Researcher: The target is a DUF2935 domain-containing protein from Bacillales.

Target sequence: MPDAIIDENVFFLKIMADHAKFIGHLLDPSERKLVEQAREFSQEFDTLMFQAIDLSSMRPQSQTHPLLSQFVDENRVSVKSLRDFKKTARDLIEQCRIKSIIHPLLADHVFREAERFLFILDMFDRSLSGMKVNKKEILF

Starting minibinder: MSEEYKKYYKAHPGRAKKVFKLLKEHIEFLEEYKGKDGEHNEFQKEMTKALIKVIEILKKMLKKK

This is the structural model for those sequences.
């Protein structure tokens, strides 16, 4: 379980970093604020990806479970911010309010992959916390 | 997409070339993914198909003069 969680995080964090690079390079340079944001996201997710790789190199010990839980929480915050940025970019592209050659298919898919990663992170968080079905929900 | 944006990328072939290299490397990364969840593997196959389509569209767009 912890090894699978780390491997999935490395994979999706790489994807997030790559998406930020695509967006930044496909925006017209005059979109300075959006280009800067994309660059910052790319650096943030490169850093997170390397942190995930470092965690994967640790041997499984009881101490690594708390670190992994905290890391998943940190990833969720960062991915949510990137997902929101991707949604904003997609909306601007659809409204023709952004100077870019970001194809609508690319804008949609990078957003959907961020949403998929958030879903996966939620599943990981439940698994790491020893996820328990709420007795109130079961009785309904 | 704006025609003004297309003119920029046609005038800056080095930038376009870098984007195509990054997209190609990304696709290769996705194709090597062998996750343990079949649903996630299928999702990534769909993403790869979409990115290949986008690359072909961008190549056609930037190739024309």
């Amino acid at each position: 379980m912890p090894d699978a969680i780390i491997d999935e995080n490395v994979f999706f964090l790489k994807i997030m970093a790559d998406h930020a690079k695509f967006i930044g390079h496909l925006l017209d340079p005059s979109e300075r604020k959006l280009v800067e944001q994309a660059r910052e996201f790319s650096q943030e997710f490169d850093t997170l990806m390397f942190q995930a790789i470092d965690l994967s190199s640790m041997r499984p010990q009881s101490q690594t479970h708390p670190l992994l839980s905290q890391f998943v929480d940190e990833n969720r915050v960062s991915v949510k911010s990137l997902r929101d940025f991707k949604k904003t970019a997609r909306d601007l592209i659809e409204q023709c309010r952004i100077k870019s050659i970001i194809h609508p298919l690319l804008a949609d898919h990078v957003f959907r992959e961020a949403e998929r990663f958030l879903f996966i992170l939620d599943m990981f968080d439940r698994s790491l916390s020893g996820m328990k079905v709420n007795k109130k929900e079961i009785l309904f | 997409m704006s025609e003004e944006y297309k003119k920029y990328y046609k005038a800056h072939p080095g930038r376009a070339k870098k984007v195509f290299k990054l997209l190609k490397e990304h696709i290769e990364f996705l194709e090597e993914y062998k996750g343990k969840d079949g649903e996630h593997n299928e999702f990534q196959k769909e993403m790869t198909k979409a990115l290949i389509k986008v690359i072909e569209i961008l190549k056609k767009m930037l190739k024309k003069k």

All structures and binding outcomes here are predicted by a model, and none is measured.

What does E4K+F43L+K53G do to the binder?

Modeller: Computed binding goes down. The binder's F43 lies against target E113 and R116, whereas the smaller leucine keeps only R116. Glycine gives up K53's light touch on target L105, and K4 merely grazes target I98. Lost packing and glycine's poor helix propensity could both contribute, but the swaps can't be separated. The starting design remains the parent.

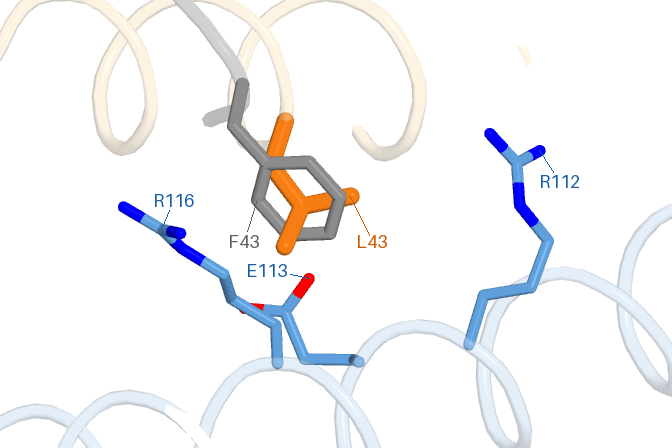
F43L beside target R112, E113 and R116, with the old side chain gray, the new one orange and target residues blue. Here and below, any dashes link polar atoms that lie close in one sampled model; only those that persist from model to model count as bonds in the text.

Researcher: What about Y9F+K53A?

Modeller: Computed binding holds level, so neither swap is kept. In the binder's first helix, F9 only brushes target H25 and I101, where tyrosine rested on I101. In the third helix, A53 meets target H103. The binder repositions, gaining hydrogen bonds from its Y5 to the target backbone while losing one from its R15, and these changes may offset each other.

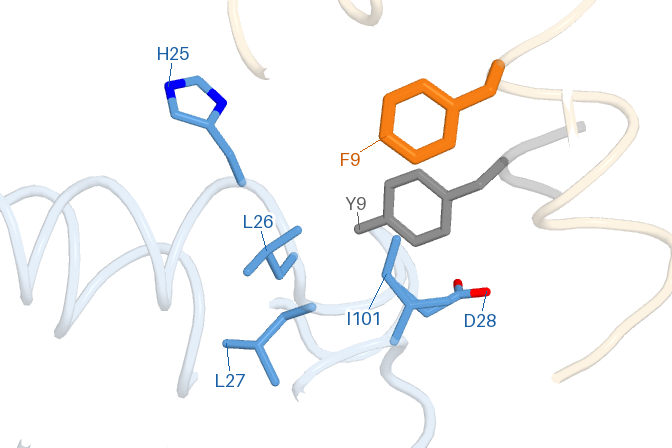
Y9F with target H25, L26, L27, D28 and I101.

Researcher: And Y8K+L30P+L58E?

Modeller: This mutant underperforms in silico, and the model cannot place it reliably. In the parent, binder L30 sits against target F11 and I15, while Y8 skims target D28 and L58 has no consistent partner. Proline is a plausible culprit, since it would disrupt the second helix at a hydrophobic contact, but it isn't tested alone.

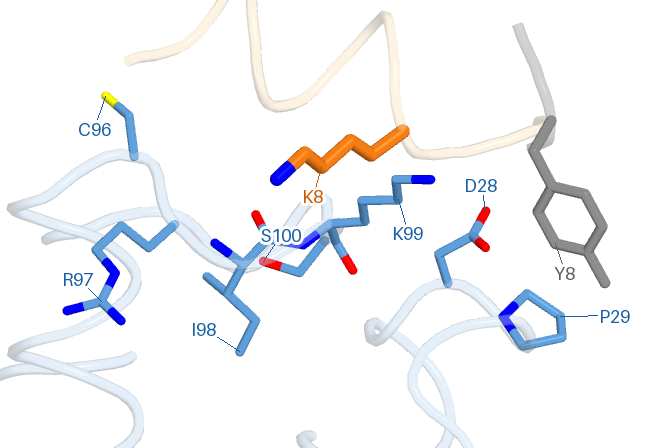
Y8K near target D28, P29 and K99, with the mutant overlaid on the parent's pose.

Researcher: How does L23F+M47E fare?

Modeller: Computed binding goes up, and this becomes the parent. The binder's F23 stays against target F22, now as an aromatic pair. In the third helix, M47 lay against target H109 and E113; glutamate instead hydrogen-bonds to target H19 and H109. A carboxylate suits histidine donors, which may outweigh the like charge of nearby E113. The binder also shifts, with Y5 bonding to the backbone of target L26 and L27, so neither swap can take sole credit.

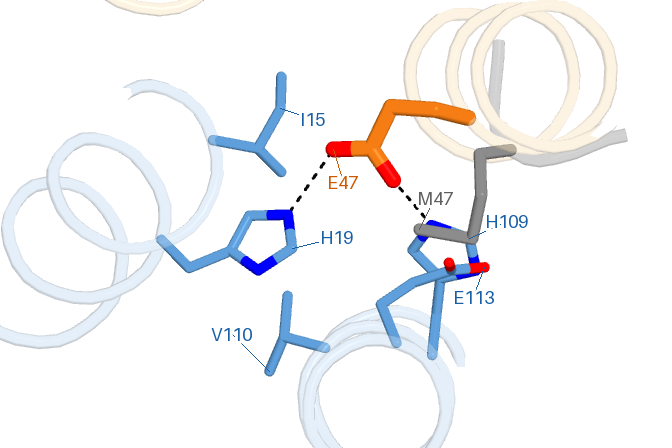
M47E among target I15, H19, H109 and E113.

Researcher: What happens with F29V+E47R?

Modeller: It underperforms the new parent in silico. The binder's R47 forms a salt bridge with target E113 but gives up the hydrogen bonds to H19 and H109. In the second helix, V29 keeps target F11 and K14 yet falls short of I15, which phenylalanine reached. The salt bridge apparently doesn't repay those combined losses.

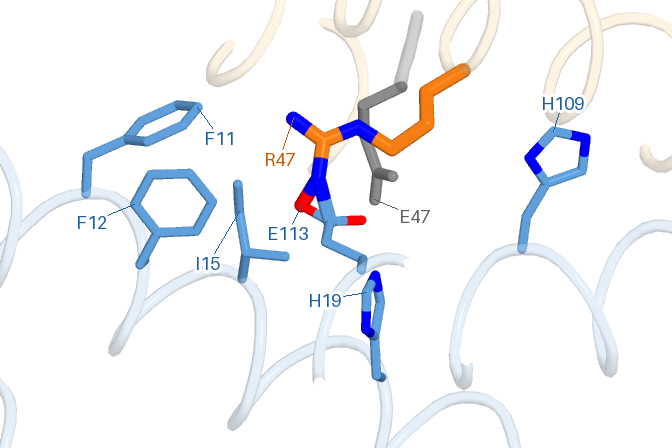
E47R with target H19, H109 and E113.

Researcher: What does H26K+E47T give?

Modeller: Computed binding goes down steeply, with no trustworthy placement of the binder. The parent's H26, midway along the second helix, nestles against target I15, D18 and F22 and hydrogen-bonds to D18. Lysine could pair with an aspartate but lacks the flat ring, and threonine is probably too short to span the target's histidines as E47 does. Either loss could matter.

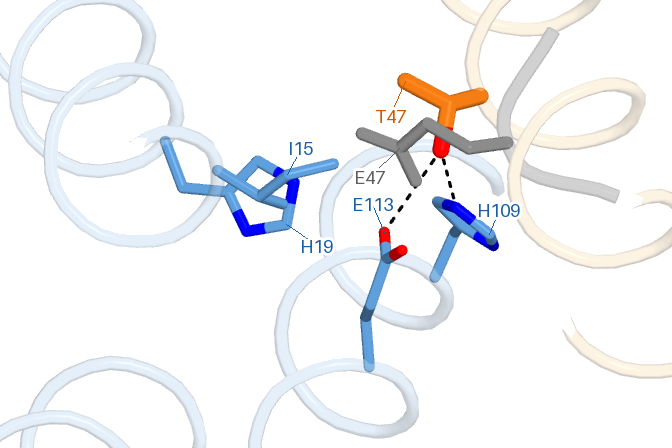
E47T near target I15, H19, H109 and E113.

Researcher: How about K34Y+G38K+F43M?

Modeller: Computed binding is essentially unchanged, and the parent stays. Neither Y34, in a binder loop, nor K38 finds a lasting target partner. The parent's F43 touches target F11, F12, I15, E113 and R116, while methionine lies along H109 and E113. A flexible hydrophobic chain seems an acceptable substitute for the ring.

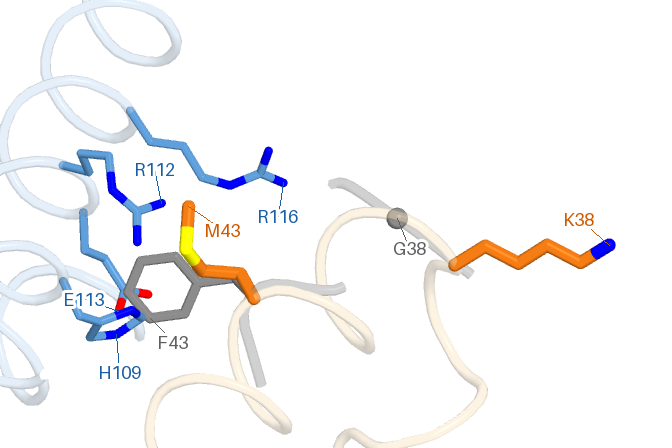
F43M and G38K with target H109, R112, E113 and R116, the parent overlaid on the mutant's pose.

Researcher: And Y5H+F43L+E47D?

Modeller: It matches the parent in silico and isn't adopted. The binder's H5 keeps tyrosine's packing against target L27, D28, S100 and I101 and the backbone bond to L26, though not the one to L27. L43 meets target H109 and R116. D47 still hydrogen-bonds to target H19 and H109, suggesting that the carboxylate matters more than the exact chain length.

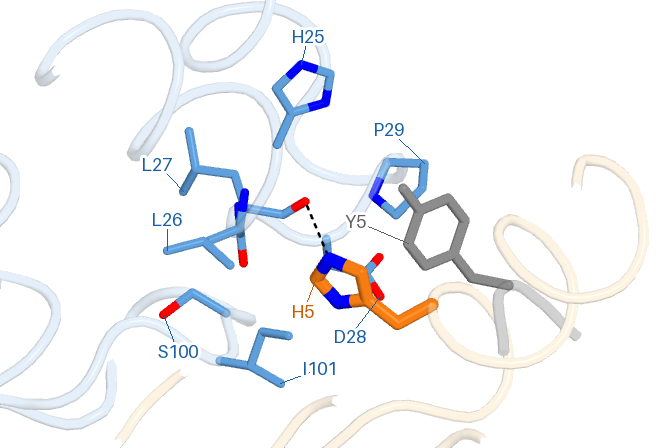
Y5H beside target L26, L27, D28, S100 and I101, the parent overlaid on the mutant's pose.

Researcher: What comes of R15N+Y33M+F43M?

Modeller: There is no real change in computed binding, so the parent stands. The binder's N15 loses arginine's hydrogen bonds to the backbone of target H25 and L27. M33 retains tyrosine's contact with target F11, and M43 runs along target H109, R112, E113 and R116. The binder moves and gains salt bridges, from its E4 to target K99 and its E46 to target R112, which may compensate.

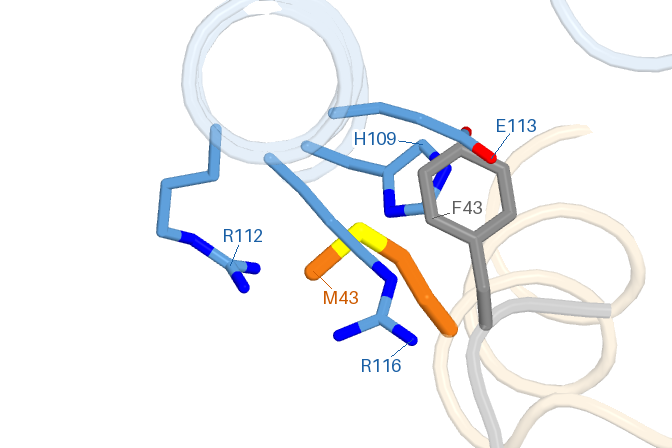
F43M along target H109, R112, E113 and R116, the parent overlaid on the mutant's pose.

Researcher: What about R15N+K18I?

Modeller: Computed binding stays about where it was, and neither swap carries forward. The binder again loses R15's backbone bonds, and I18 only grazes target H25, which lysine lay against. Binder Y5 loses its backbone bonds too, though L30 and F43 gain packing. This hydrogen-bond network around target H25 to L27 looks dispensable here.

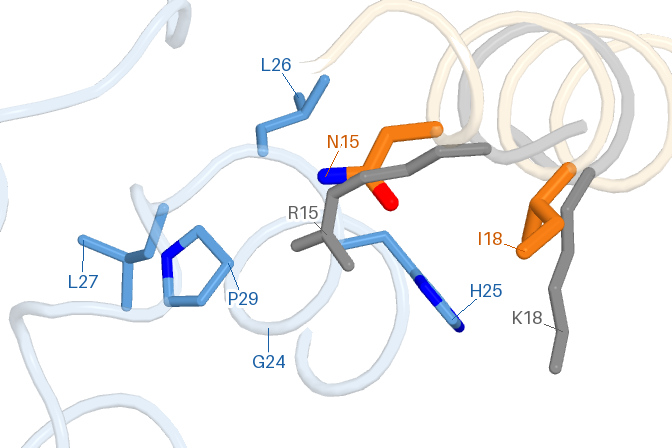
R15N and K18I near target H25, L26, L27 and P29.

Researcher: How does Y33A+E47W do?

Modeller: It underperforms in silico by a wide margin. The binder's A33 still touches target F11. W47 presses against target H19, F22, L106, H109 and V110 but makes neither of glutamate's hydrogen bonds. The binder is displaced, and its V19, L22 and L30 lose contacts. The bulky ring may be prying the second helix away, although the alanine could contribute.

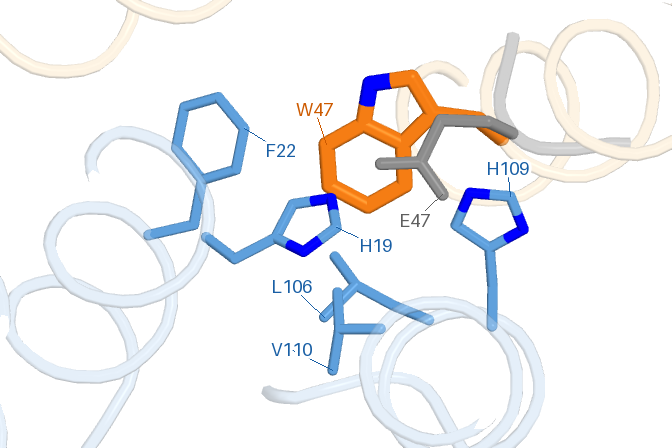
E47W among target H19, F22, L106, H109 and V110, the parent overlaid on the mutant's pose.

Researcher: And R15N+Y33M, with F43 left in place?

Modeller: This one ties with the parent in silico, so it isn't kept. Binder N15 has no regular partner, and M33 keeps target F11. As the binder resettles, its Y5 loses backbone bonds and its H40 gains a hydrogen bond to target R116. Since this pair comes out level with or without F43M, that swap seems roughly neutral in this background.

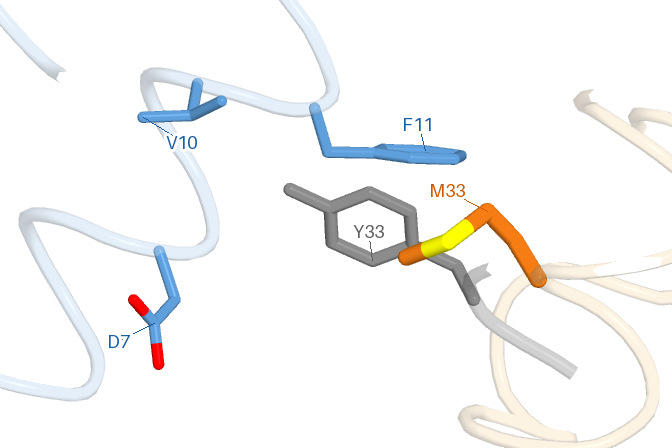
Y33M beside target D7, V10 and F11.

Researcher: What does L22M+E47Y do?

Modeller: Computed binding goes down. The binder's M22 touches target K21, F22 and H25 just as leucine does, so suspicion falls on Y47. It hydrogen-bonds to target H19 but only leans against H109, and it carries no charge. Binder E39 also loses its contacts with target E8, F12 and I120.

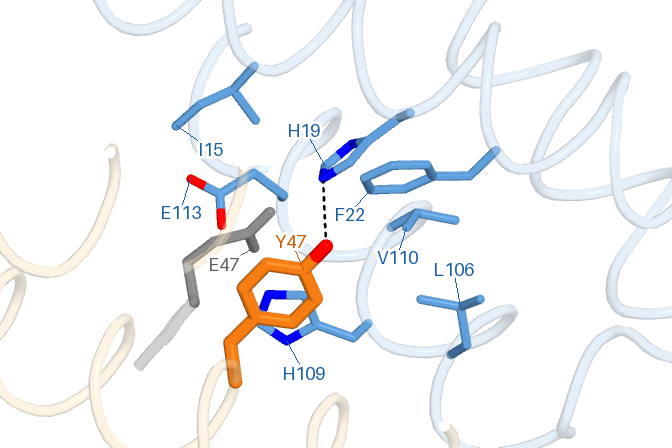
E47Y with target H19, F22, H109 and E113.

Researcher: How about F43I+E47H+L62F?

Modeller: The mutant underperforms in silico. Binder H47 bonds to target H19 but loses H109, I43 keeps only target E113, and F62 loses leucine's faint touch on target I101. The binder also sits differently. As with tyrosine, engaging H19 without bonding to H109 may be insufficient, though thinner packing at binder position 43 could also explain the drop.

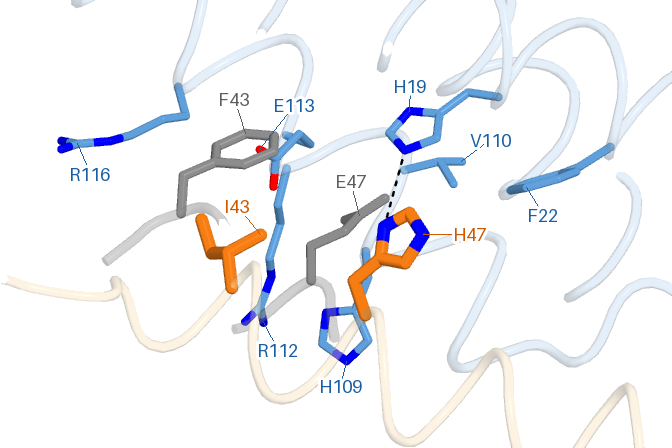
E47H and F43I near target H19, H109, E113 and R116.

Researcher: What is the result for H26M+Q44Y?

Modeller: Computed binding goes down sharply, and the model finds no dependable arrangement. The parent's Q44 only skims target F11, whereas its H26 both fits against target I15 and F22 and bonds to D18. Methionine cannot donate that bond. Both mutants lacking H26 fall a long way, which suggests an anchor, though each carries a second swap.

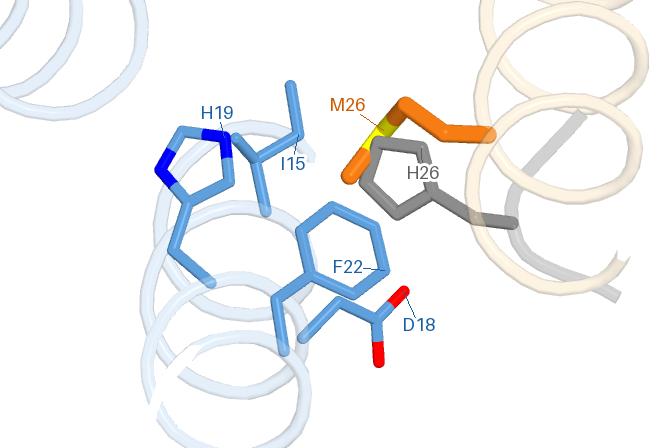
H26M with target I15, D18, H19 and F22.

Researcher: And E39H+M61E?

Modeller: Computed binding hardly moves, and the parent is retained. Near the start of the binder's third helix, H39 rests on target E8, giving up glutamate's backbone bond there and its contacts with target F12, I120 and M123. At the other end, E61 loses methionine's contact with target I101. These outlying contacts seem to contribute little.

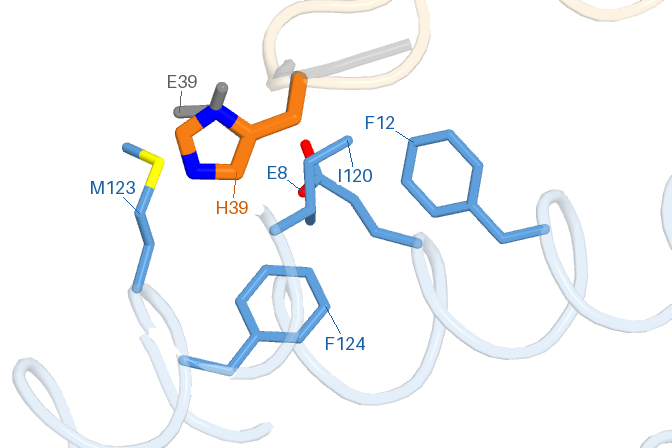
E39H near target E8, F12, I120 and M123.

Researcher: What happens with Y9I+Y33H+F43M?

Modeller: It outperforms the parent in silico by a large margin, and all three swaps are kept. Binder I9 loses tyrosine's contact with target I101, H33 stays against target F11, and M43 lies along target H109, R112 and E113. The binder shifts: its E4 forms a salt bridge with target K99, and Y5 trades its backbone bonds to target L26 and L27 for bonds to H25 and D28. Shrinking residue 9 might let the first helix reseat. However, F43M and that salt bridge also appear in neutral mutants, so the contacts don't fully explain the gain.

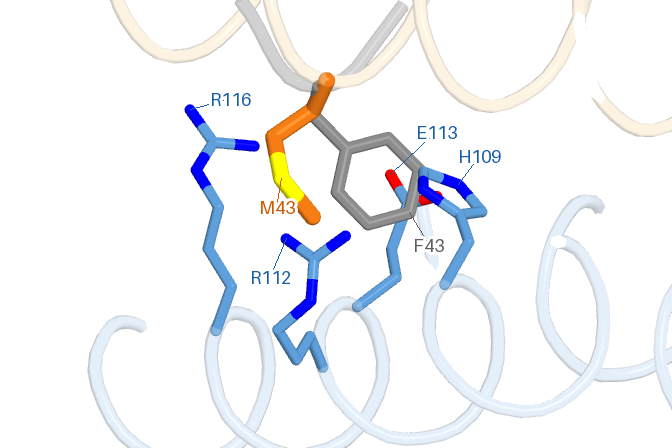
F43M with target H109, R112, E113 and R116, the parent overlaid on the mutant's pose.

Researcher: Which design is best overall?

Modeller: That last mutant, which carries Y9I+L23F+Y33H+F43M+M47E. Its computed binding is far above the starting design's, and its interface is predicted with confidence.

Final sequence: MSEEYKKYIKAHPGRAKKVFKLFKEHIEFLEEHKGKDGEHNEMQKEETKALIKVIEILKKMLKKK

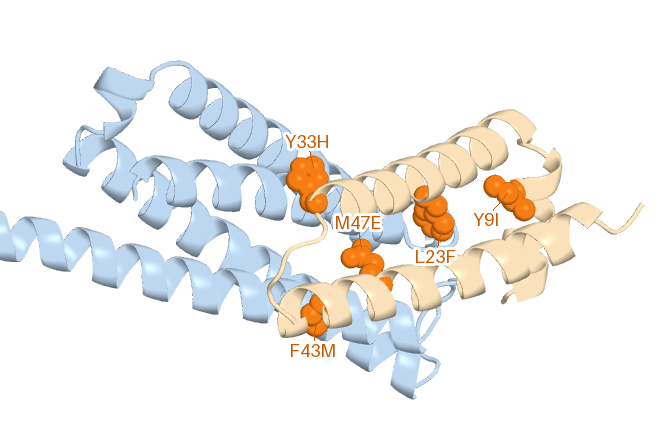
The whole final complex, with the target pale blue, the binder pale orange and side chains that differ from the start as orange spheres.

Researcher: So what does this target want from a binder?

Modeller: The predictions favor two polar anchors amid hydrophobic packing, though every inference comes from combined swaps. One anchor is histidine at binder position 26, bonded to target D18 and fitted against I15 and F22. The other is a carboxylate at binder position 47, glutamate or aspartate, bridging target H19 and H109.

Around them, the favored design sets binder L22, F23 and L51 against target F22, with binder F29 on target F11 and binder L30 on target I15. Binder position 43 accommodates methionine or phenylalanine near target E113, while leucine gives mixed results. Tyrosine or histidine at binder position 5 suits the target stretch from H25 to D28. The best design pairs isoleucine at 9 with histidine at 33, and binder positions 15, 18, 39 and 61 appear forgiving.

The predictions argue against replacing the binder's H26, putting aromatic, basic or short neutral side chains at its position 47, or placing proline in its second helix.